An arginine on a helix sat at the heart of this site on an OmpA family protein from Burkholderiales, offering a binder both a charged tip and a long, greasy stem.

Target sequence: IGYNWSGVKQDVQQSGASSLGIDVVEMPDGSLKVNIPSNVSFDTDKSQLKPALLPVLDSVARALDQHPELRTKVVGHTDSTGSAAHNQQLSVNRARAVTSYLGKQGVAQGRMTVEGRGANDPVGDNATAEGRAANRRVEVYLYAVKQ

Starting antibody Fv: VH: QVQLPESGPRLVKPSETLSLTCSVSGESSVTSDGDWTWIRQHPGKGLEWIGNIDKFEIPVYSPSLKTRLTISIDTSKNQFYLRLNSATAADTAVYYCARLKIKLRRQIFYNHGMDVWGQGTTVTVSS VL: DIVMTQSPLSLPVTPGEPASISCRSSQSLQFYKDKNSLDWYLQKPGQSPQLLIYLASDRASGVPDRFSGSGSGTYFTLKISRVEAEDVGVYYCMQMNKYPRTFGQGTKVEIK

A model of the two together, with the target as the first chain:
Amino acid sequence: IGYNWSGVKQDVQQSGASSLGIDVVEMPDGSLKVNIPSNVSFDTDKSQLKPALLPVLDSVARALDQHPELRTKVVGHTDSTGSAAHNQQLSVNRARAVTSYLGKQGVAQGRMTVEGRGANDPVGDNATAEGRAANRRVEVYLYAVKQ
Amino acid sequence: QVQLPESGPRLVKPSETLSLTCSVSGESSVTSDGDWTWIRQHPGKGLEWIGNIDKFEIPVYSPSLKTRLTISIDTSKNQFYLRLNSATAADTAVYYCARLKIKLRRQIFYNHGMDVWGQGTTVTVSS
Amino acid sequence: DIVMTQSPLSLPVTPGEPASISCRSSQSLQFYKDKNSLDWYLQKPGQSPQLLIYLASDRASGVPDRFSGSGSGTYFTLKISRVEAEDVGVYYCMQMNKYPRTFGQGTKVEIK
């Protein structure tokens, strides 16, 4: 039997995720993915978090605090514009901004992993403005570990 | 080599705001991975962590000072700041800024200690 | 808050002999696998603190081999294999595992 995400998913959705276009999806591997578009997270080419995102991240931190068995993996993504080296660095920095905030809200560093994938995992067509916008994102995965 | 000189008024009247600047110079920048930290030391006493801020402008404050404390960062000036409102004689101390070095290893960030410290500045709060 | 308790608080030493300082935390400092978020600092007379050891056992750049750190969980030790005159000052342990970050009370090392 898989992990019961219903309470965590509801809390994240009620923190403002729906109004910001932040999807909360149970994945086939049993994890919960919070898909955060960069336009609600960061200004262009910046890694500072926008204030409107913070309540959503607070709900993620609360879930991790209330459920000691949970861990998080935060994965940053860019679109295909710019150099591969720049995109890699930006994607790591944006994922790091999220884990830095979660850490300051009390999530232990050993419970969080950071990954940047640059432009290597597109979900939309990089030839279109809408596709590039979909590719510019941070994915927050929650998953349970055996205790 | 990285240097962290502290600056600001050395005498503060009670109820006024204690304000300090830490300038980051040399081969480092406040935009690097790290926690830009304020530490203080009361006369004849040990070290007290006050708070820190990172390149993402996310501050963390000591709970005992949180209601009076602001730490901020200006990446264009390569500086970070301490502002402590409503100063009292109990705030008399040597104030240090320091860099906490943080490194990414196998997707996890590790604290590598406060490897660079300023020289310290004495602030006296008195009438 | 994690309380850090150092022992001894005063340590008179003879140059050339070993010295040892202990640090106990009120909670485990293990944050990931065998890693513990515990630092050691030395504040020489009239100077800013300087980092000696981080992650419980890793020597900072430029710190002599005579300094070593060990321990895990709630109990940690700093050892000086052969004390030198320039080693005098106040030694602090500091935990970095949880906010607020906290120091021990300090151990004053001085020549007998």

Residues are numbered sequentially along each chain, not by an antibody scheme. Binder residues are labelled heavy or light, and the rest belong to the target. All structures were computed, and each verdict on binding is a prediction from a modelled interface, not a measurement.

At the start, that arginine, R96, lay against heavy F56 and heavy F109. CDR-H2 covered the helix from N93 to K104, while CDR-H3 reached the strand at V114.

## Design 1: light Y32F and Y99D

With light Y32F and Y99D, the antibody was expected to be a far weaker binder than the start. Light position 32 still grazed G110, but the aspartate lost light Y99's faint contact with G103 and K104. CDR-H3 also lost packing at T113 and V114. Neither mutation could be blamed alone.

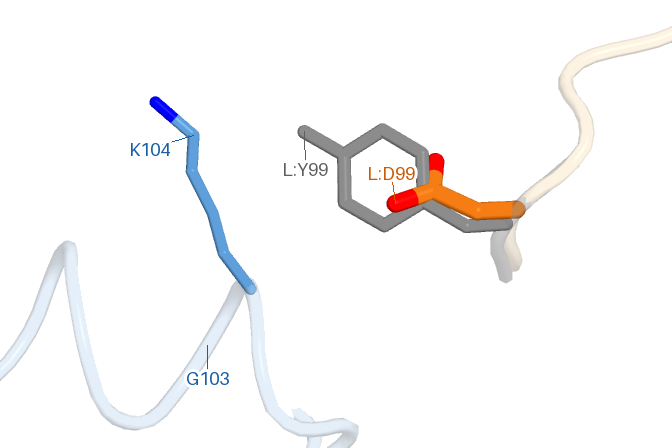
Light Y99D near G103 and K104, with the old side chain gray, the new one orange and target residues blue. The close-ups each come from a single predicted structure, whose polar contacts are dashed; the description keeps to bonds found in a majority of the models.

## Design 2: heavy D33N and light N97V

Heavy D33N and light N97V gave a predicted stronger binder, which became the best design so far. One removed a negative charge and the other replaced an amide with a hydrophobic branch. Neither position touched the target steadily before or after, so the contacts left the gain unexplained.

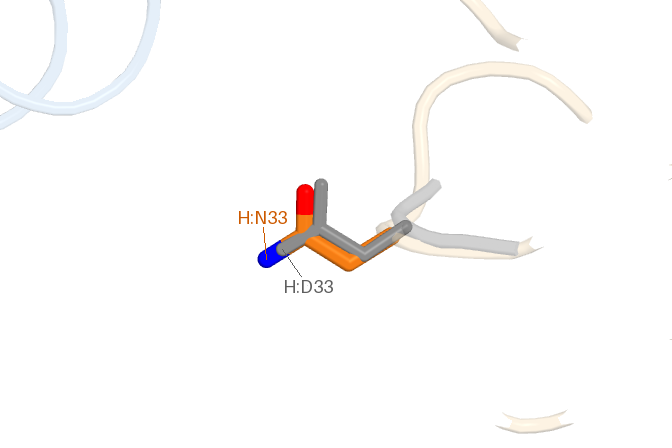
Heavy D33N, with no target residue near enough to draw.

## Design 3: heavy I58P

Heavy I58P was expected to bind far more weakly than design 2. The isoleucine had rested against S100, Y101 and K104; with proline, the antibody could not be placed reliably. Proline restricts the backbone and lacks an amide hydrogen, so it may have distorted CDR-H2.

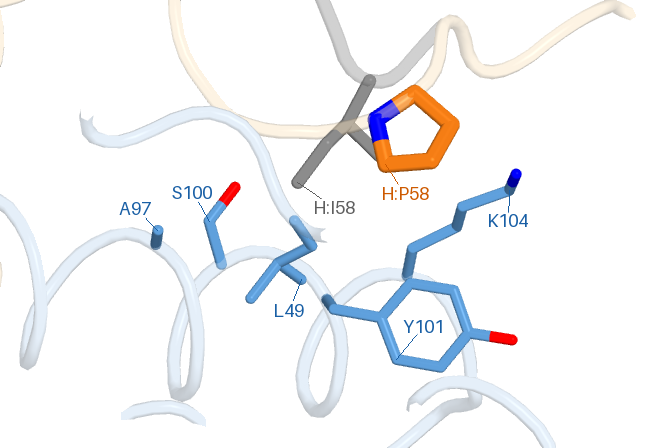
Heavy I58P laid onto the earlier pose, beside L49, A97, S100, Y101 and K104.

## Design 4: heavy F109N and N111T

Heavy F109N and N111T left predicted binding about level, so design 2 stayed. The phenylalanine's packing with R96 and V114 and its backbone hydrogen bond to Q109 gave way to a hydrogen bond to R96. Heavy position 111 lost its bond to Q109 too. New contacts, from heavy N33 to R96 and heavy L104 to V114, may have compensated.

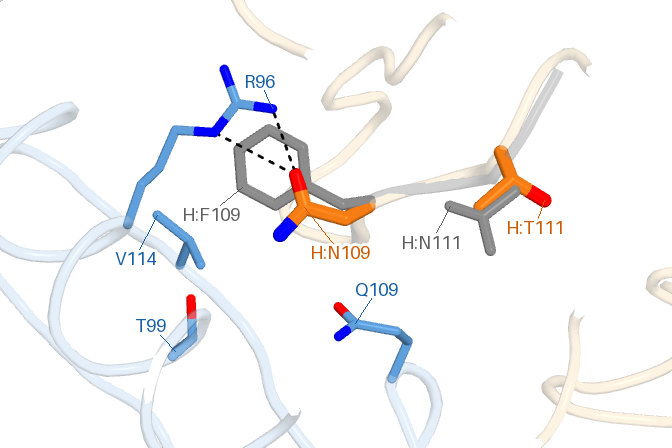
Heavy F109N and N111T with R96, T99, Q109 and V114.

## Design 5: heavy I58V

Heavy I58V made little difference to expected binding and was not kept. The shorter valine lost S100 but still leaned on Y101 and K104, and its backbone hydrogen-bonded to K104. A smaller hydrophobic branch apparently sufficed.

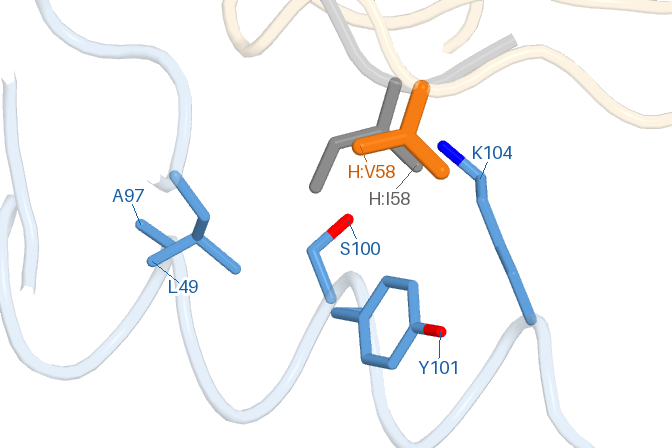
Heavy I58V among L49, A97, S100, Y101 and K104.

## Design 6: light Y32P

Light Y32P produced a predicted weaker binder than design 2. Both residues lay against G110, so the contacts offered no clear cause. Proline may have constrained CDR-L1 unfavorably.

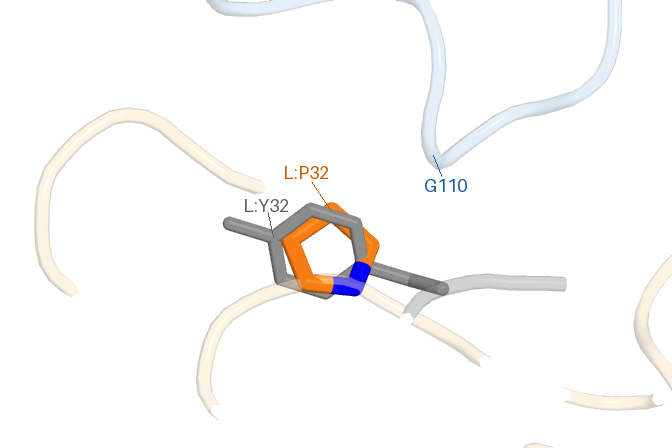
Light Y32P next to G110.

## Design 7: heavy F56V and light Y32W

Pairing heavy F56V with light Y32W was expected to weaken binding greatly. Valine kept S47, N93 and A97 but no longer reached R96 or S100, and the tryptophan only brushed G110. Packing was also lost at K104 and V114, though heavy D35 gained a salt bridge to R96. Removing a broad ring from the helix was a plausible cause, but it was not tested alone.

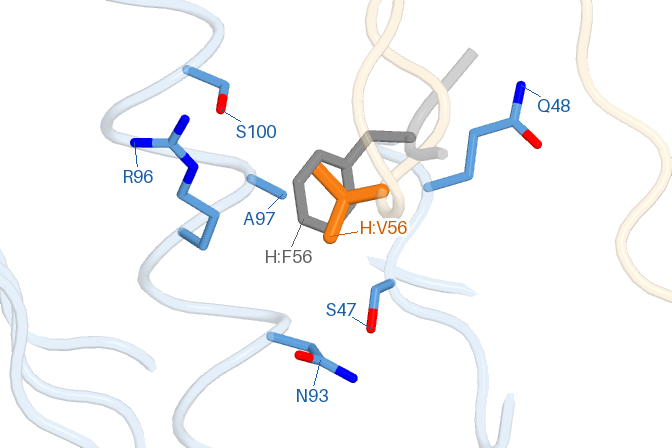
Heavy F56V with S47, Q48, N93, R96, A97 and S100.

## Design 8: heavy Y110L

Heavy Y110L was predicted to bind about as well as design 2 and was set aside. The tyrosine had only skimmed Q109, and leucine made no lasting contact. Although heavy Q107 lost its packing with V114, the ring seemed to contribute little.

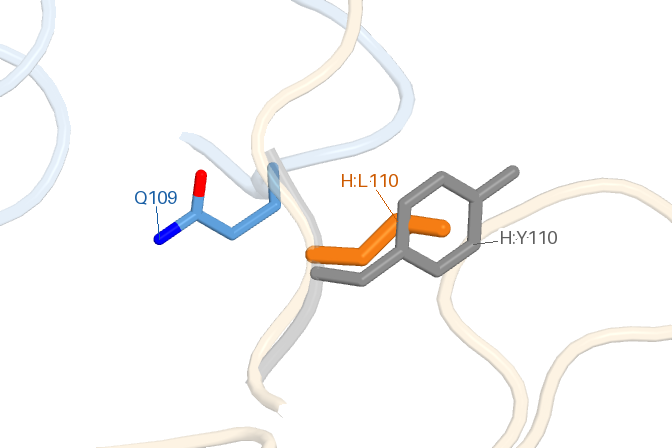
Heavy Y110L near Q109.

## Design 9: heavy I102V and light F31K

Heavy I102V with light F31K was expected to be a much weaker binder. The original residues had made only glancing contact, the isoleucine with R96 and the phenylalanine with Q109 and G110. The variant had no dependable modelled placement, leaving the cause uncertain.

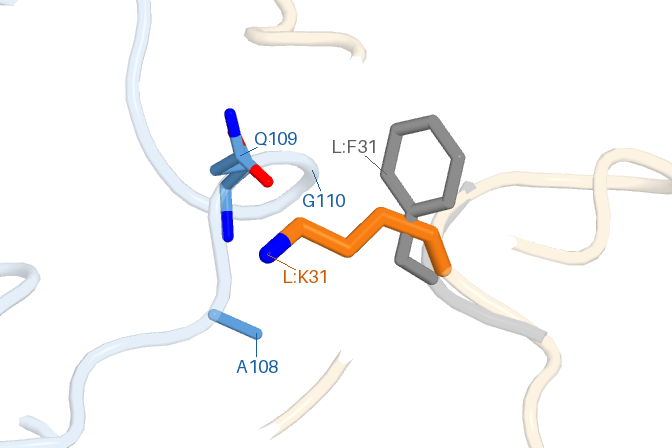
Light F31K laid onto the earlier pose, with A108, Q109 and G110.

## Design 10: light M96G and Y99F

After light M96G and Y99F, predicted binding held steady, and design 2 remained the best design so far. Light position 96 had no steady target contact either way, while the phenylalanine settled against K104. This suggested that the tyrosine's hydroxyl was dispensable.

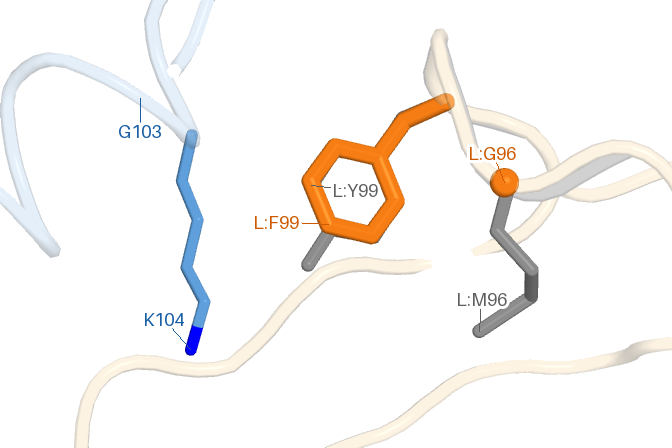
Light Y99F and M96G, shown with G103 and K104.

## Design 11: heavy I58Y

Heavy I58Y was expected to be neither clearly stronger nor weaker, and was not adopted. Tyrosine retained Y101 and K104 and traded S100 for L49. The position apparently had room for a ring as well as a small branch.

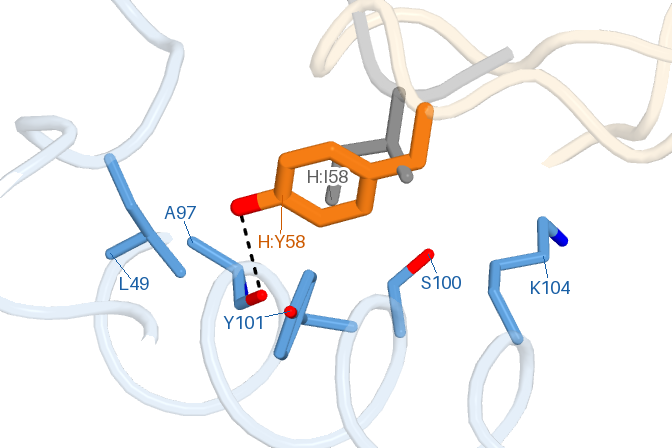
Heavy I58Y beside L49, A97, S100, Y101 and K104.

## Design 12: heavy I58F and light Y99N

Heavy I58F and light Y99N together made a predicted weaker binder. The phenylalanine met L49, S100 and Y101 but left K104, and the asparagine lost the slight touch on G103 and K104. Since heavy position 58 had tolerated tyrosine, bulk alone seemed an unlikely cause. Uncovering K104 from both chains may have mattered more.

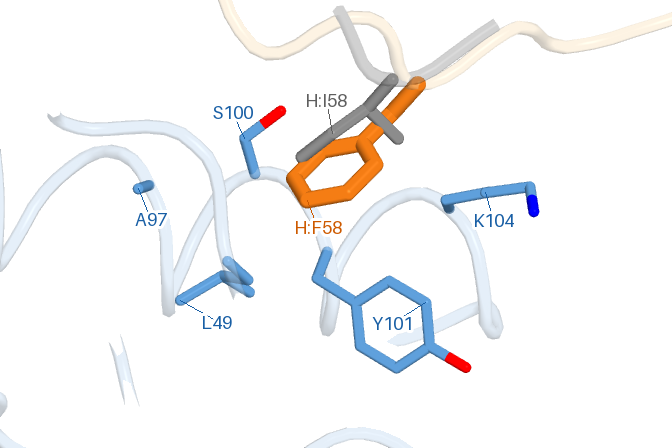
Heavy I58F with L49, A97, S100, Y101 and K104.

## Design 13: heavy V60G

Heavy V60G was expected to be a stronger binder than design 2 and replaced it as the best design so far. Valine had pressed against K104, which glycine hardly reached. Elsewhere, heavy I58 gained A97, heavy Q107 gained E115 and light F31 settled onto Q109, while heavy F56 left S100 and CDR-H3 lost packing at T113. Removing the side chain may have let the antibody sit more favorably.

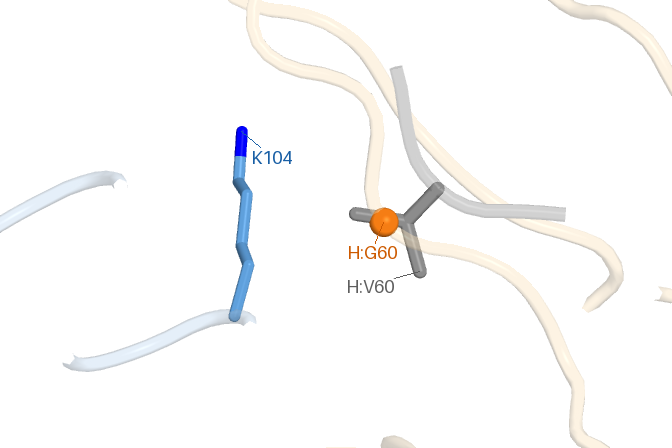
Heavy V60G beside K104.

## Design 14: light S37M and Y99I

Light S37M and Y99I lowered expected binding far below that of design 13. Methionine replaced the serine's hydrogen bond to Q109 with simple packing, and isoleucine kept K104 but lost G103. Gains elsewhere included a hydrogen bond from heavy N52 to K104. Losing the polar partner for Q109, the flat ring, or both may have outweighed them.

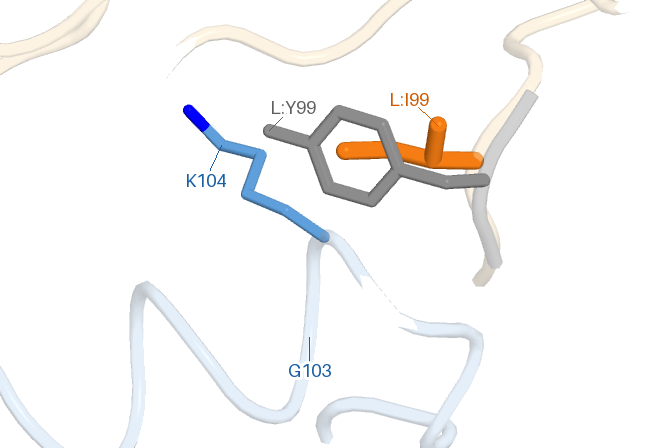
Light Y99I with G103 and K104.

## Design 15: heavy Q107G and N111Y

Heavy Q107G and N111Y yielded a predicted stronger binder than design 13, and both were carried forward. Glycine gave up the glutamine's packing and its bond to E115, yet preserved the backbone-to-backbone hydrogen bond with V114, which needs no side chain. Tyrosine lay against Q109, which the asparagine had only grazed, and heavy L104 met V114. Better coverage of Q109 or a more pliable loop could have helped.

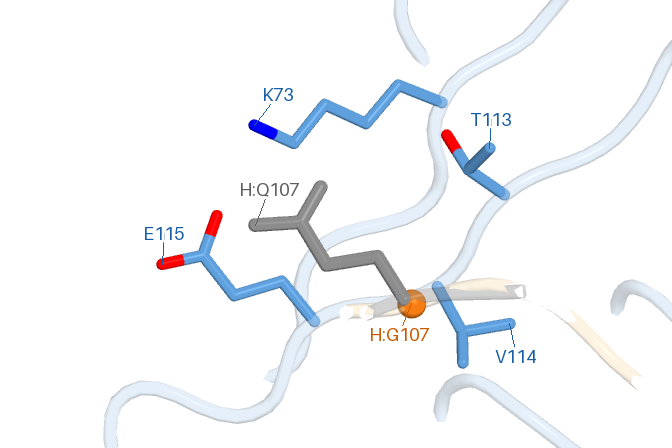
Heavy Q107G with K73, T113, V114 and E115.

## Design 16: light F31D and V97Y

With light F31D and V97Y, the antibody was expected to bind more weakly than design 15. Aspartate lost the ring's packing with Q109 and merely brushed G110. The tyrosine kept the backbone bond to Q109 and added A108. Heavy Y111 gained a hydrogen bond to Q109, but heavy F109 and light S37 lost theirs, so disturbance around that glutamine was a possible cause.

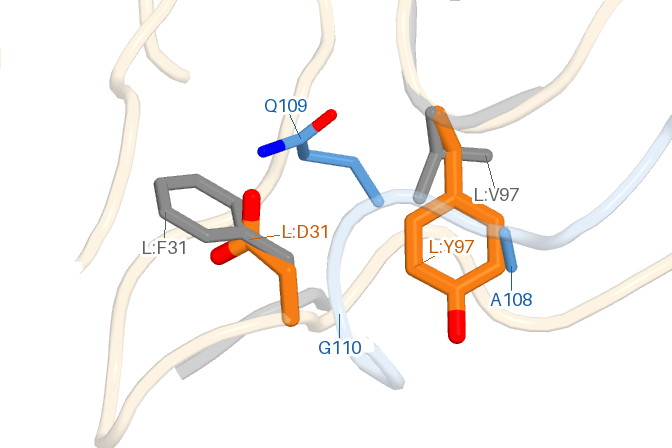
Light V97Y and F31D near A108, Q109 and G110.

## What this target wants

Design 15 was the best overall, expected to be a far stronger binder than the start, with a confidently modelled interface. It carried heavy D33N, V60G, Q107G and N111Y, plus light N97V.

Final sequence: VH: QVQLPESGPRLVKPSETLSLTCSVSGESSVTSNGDWTWIRQHPGKGLEWIGNIDKFEIPGYSPSLKTRLTISIDTSKNQFYLRLNSATAADTAVYYCARLKIKLRRGIFYYHGMDVWGQGTTVTVSS VL: DIVMTQSPLSLPVTPGEPASISCRSSQSLQFYKDKNSLDWYLQKPGQSPQLLIYLASDRASGVPDRFSGSGSGTYFTLKISRVEAEDVGVYYCMQMVKYPRTFGQGTKVEIK

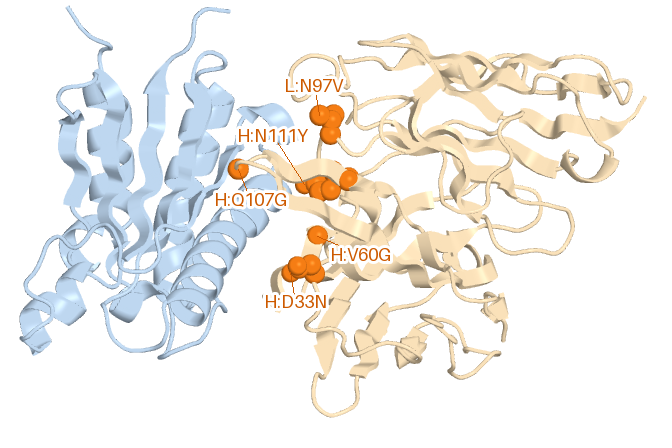
The whole final complex, target pale blue and binder pale orange, with side chains that differ from the start as orange spheres.

Along the helix, the predictions favored an aromatic heavy F56 against R96, with heavy N33 hydrogen-bonding to that arginine. Heavy F109 also covered it, although asparagine was tolerated there in a paired change. K104 took a salt bridge from heavy D54 and packing from heavy position 58, where isoleucine, valine and tyrosine all served, and from light position 99, where designs with a ring fared best.

Around Q109, the favored arrangement combined rings at heavy 111 and light 31 with hydrogen bonds from light S37 and the backbones of light V97 and heavy F109. Glycine suited heavy 60, and it was enough at heavy 107 to hold V114 through the backbone.

The predictions argued against proline at heavy 58 or light 32. Less certainly, because those mutations came in pairs, they also argued against shrinking heavy F56, putting a charge at light 31, replacing light S37 with methionine, or removing the ring at light 99.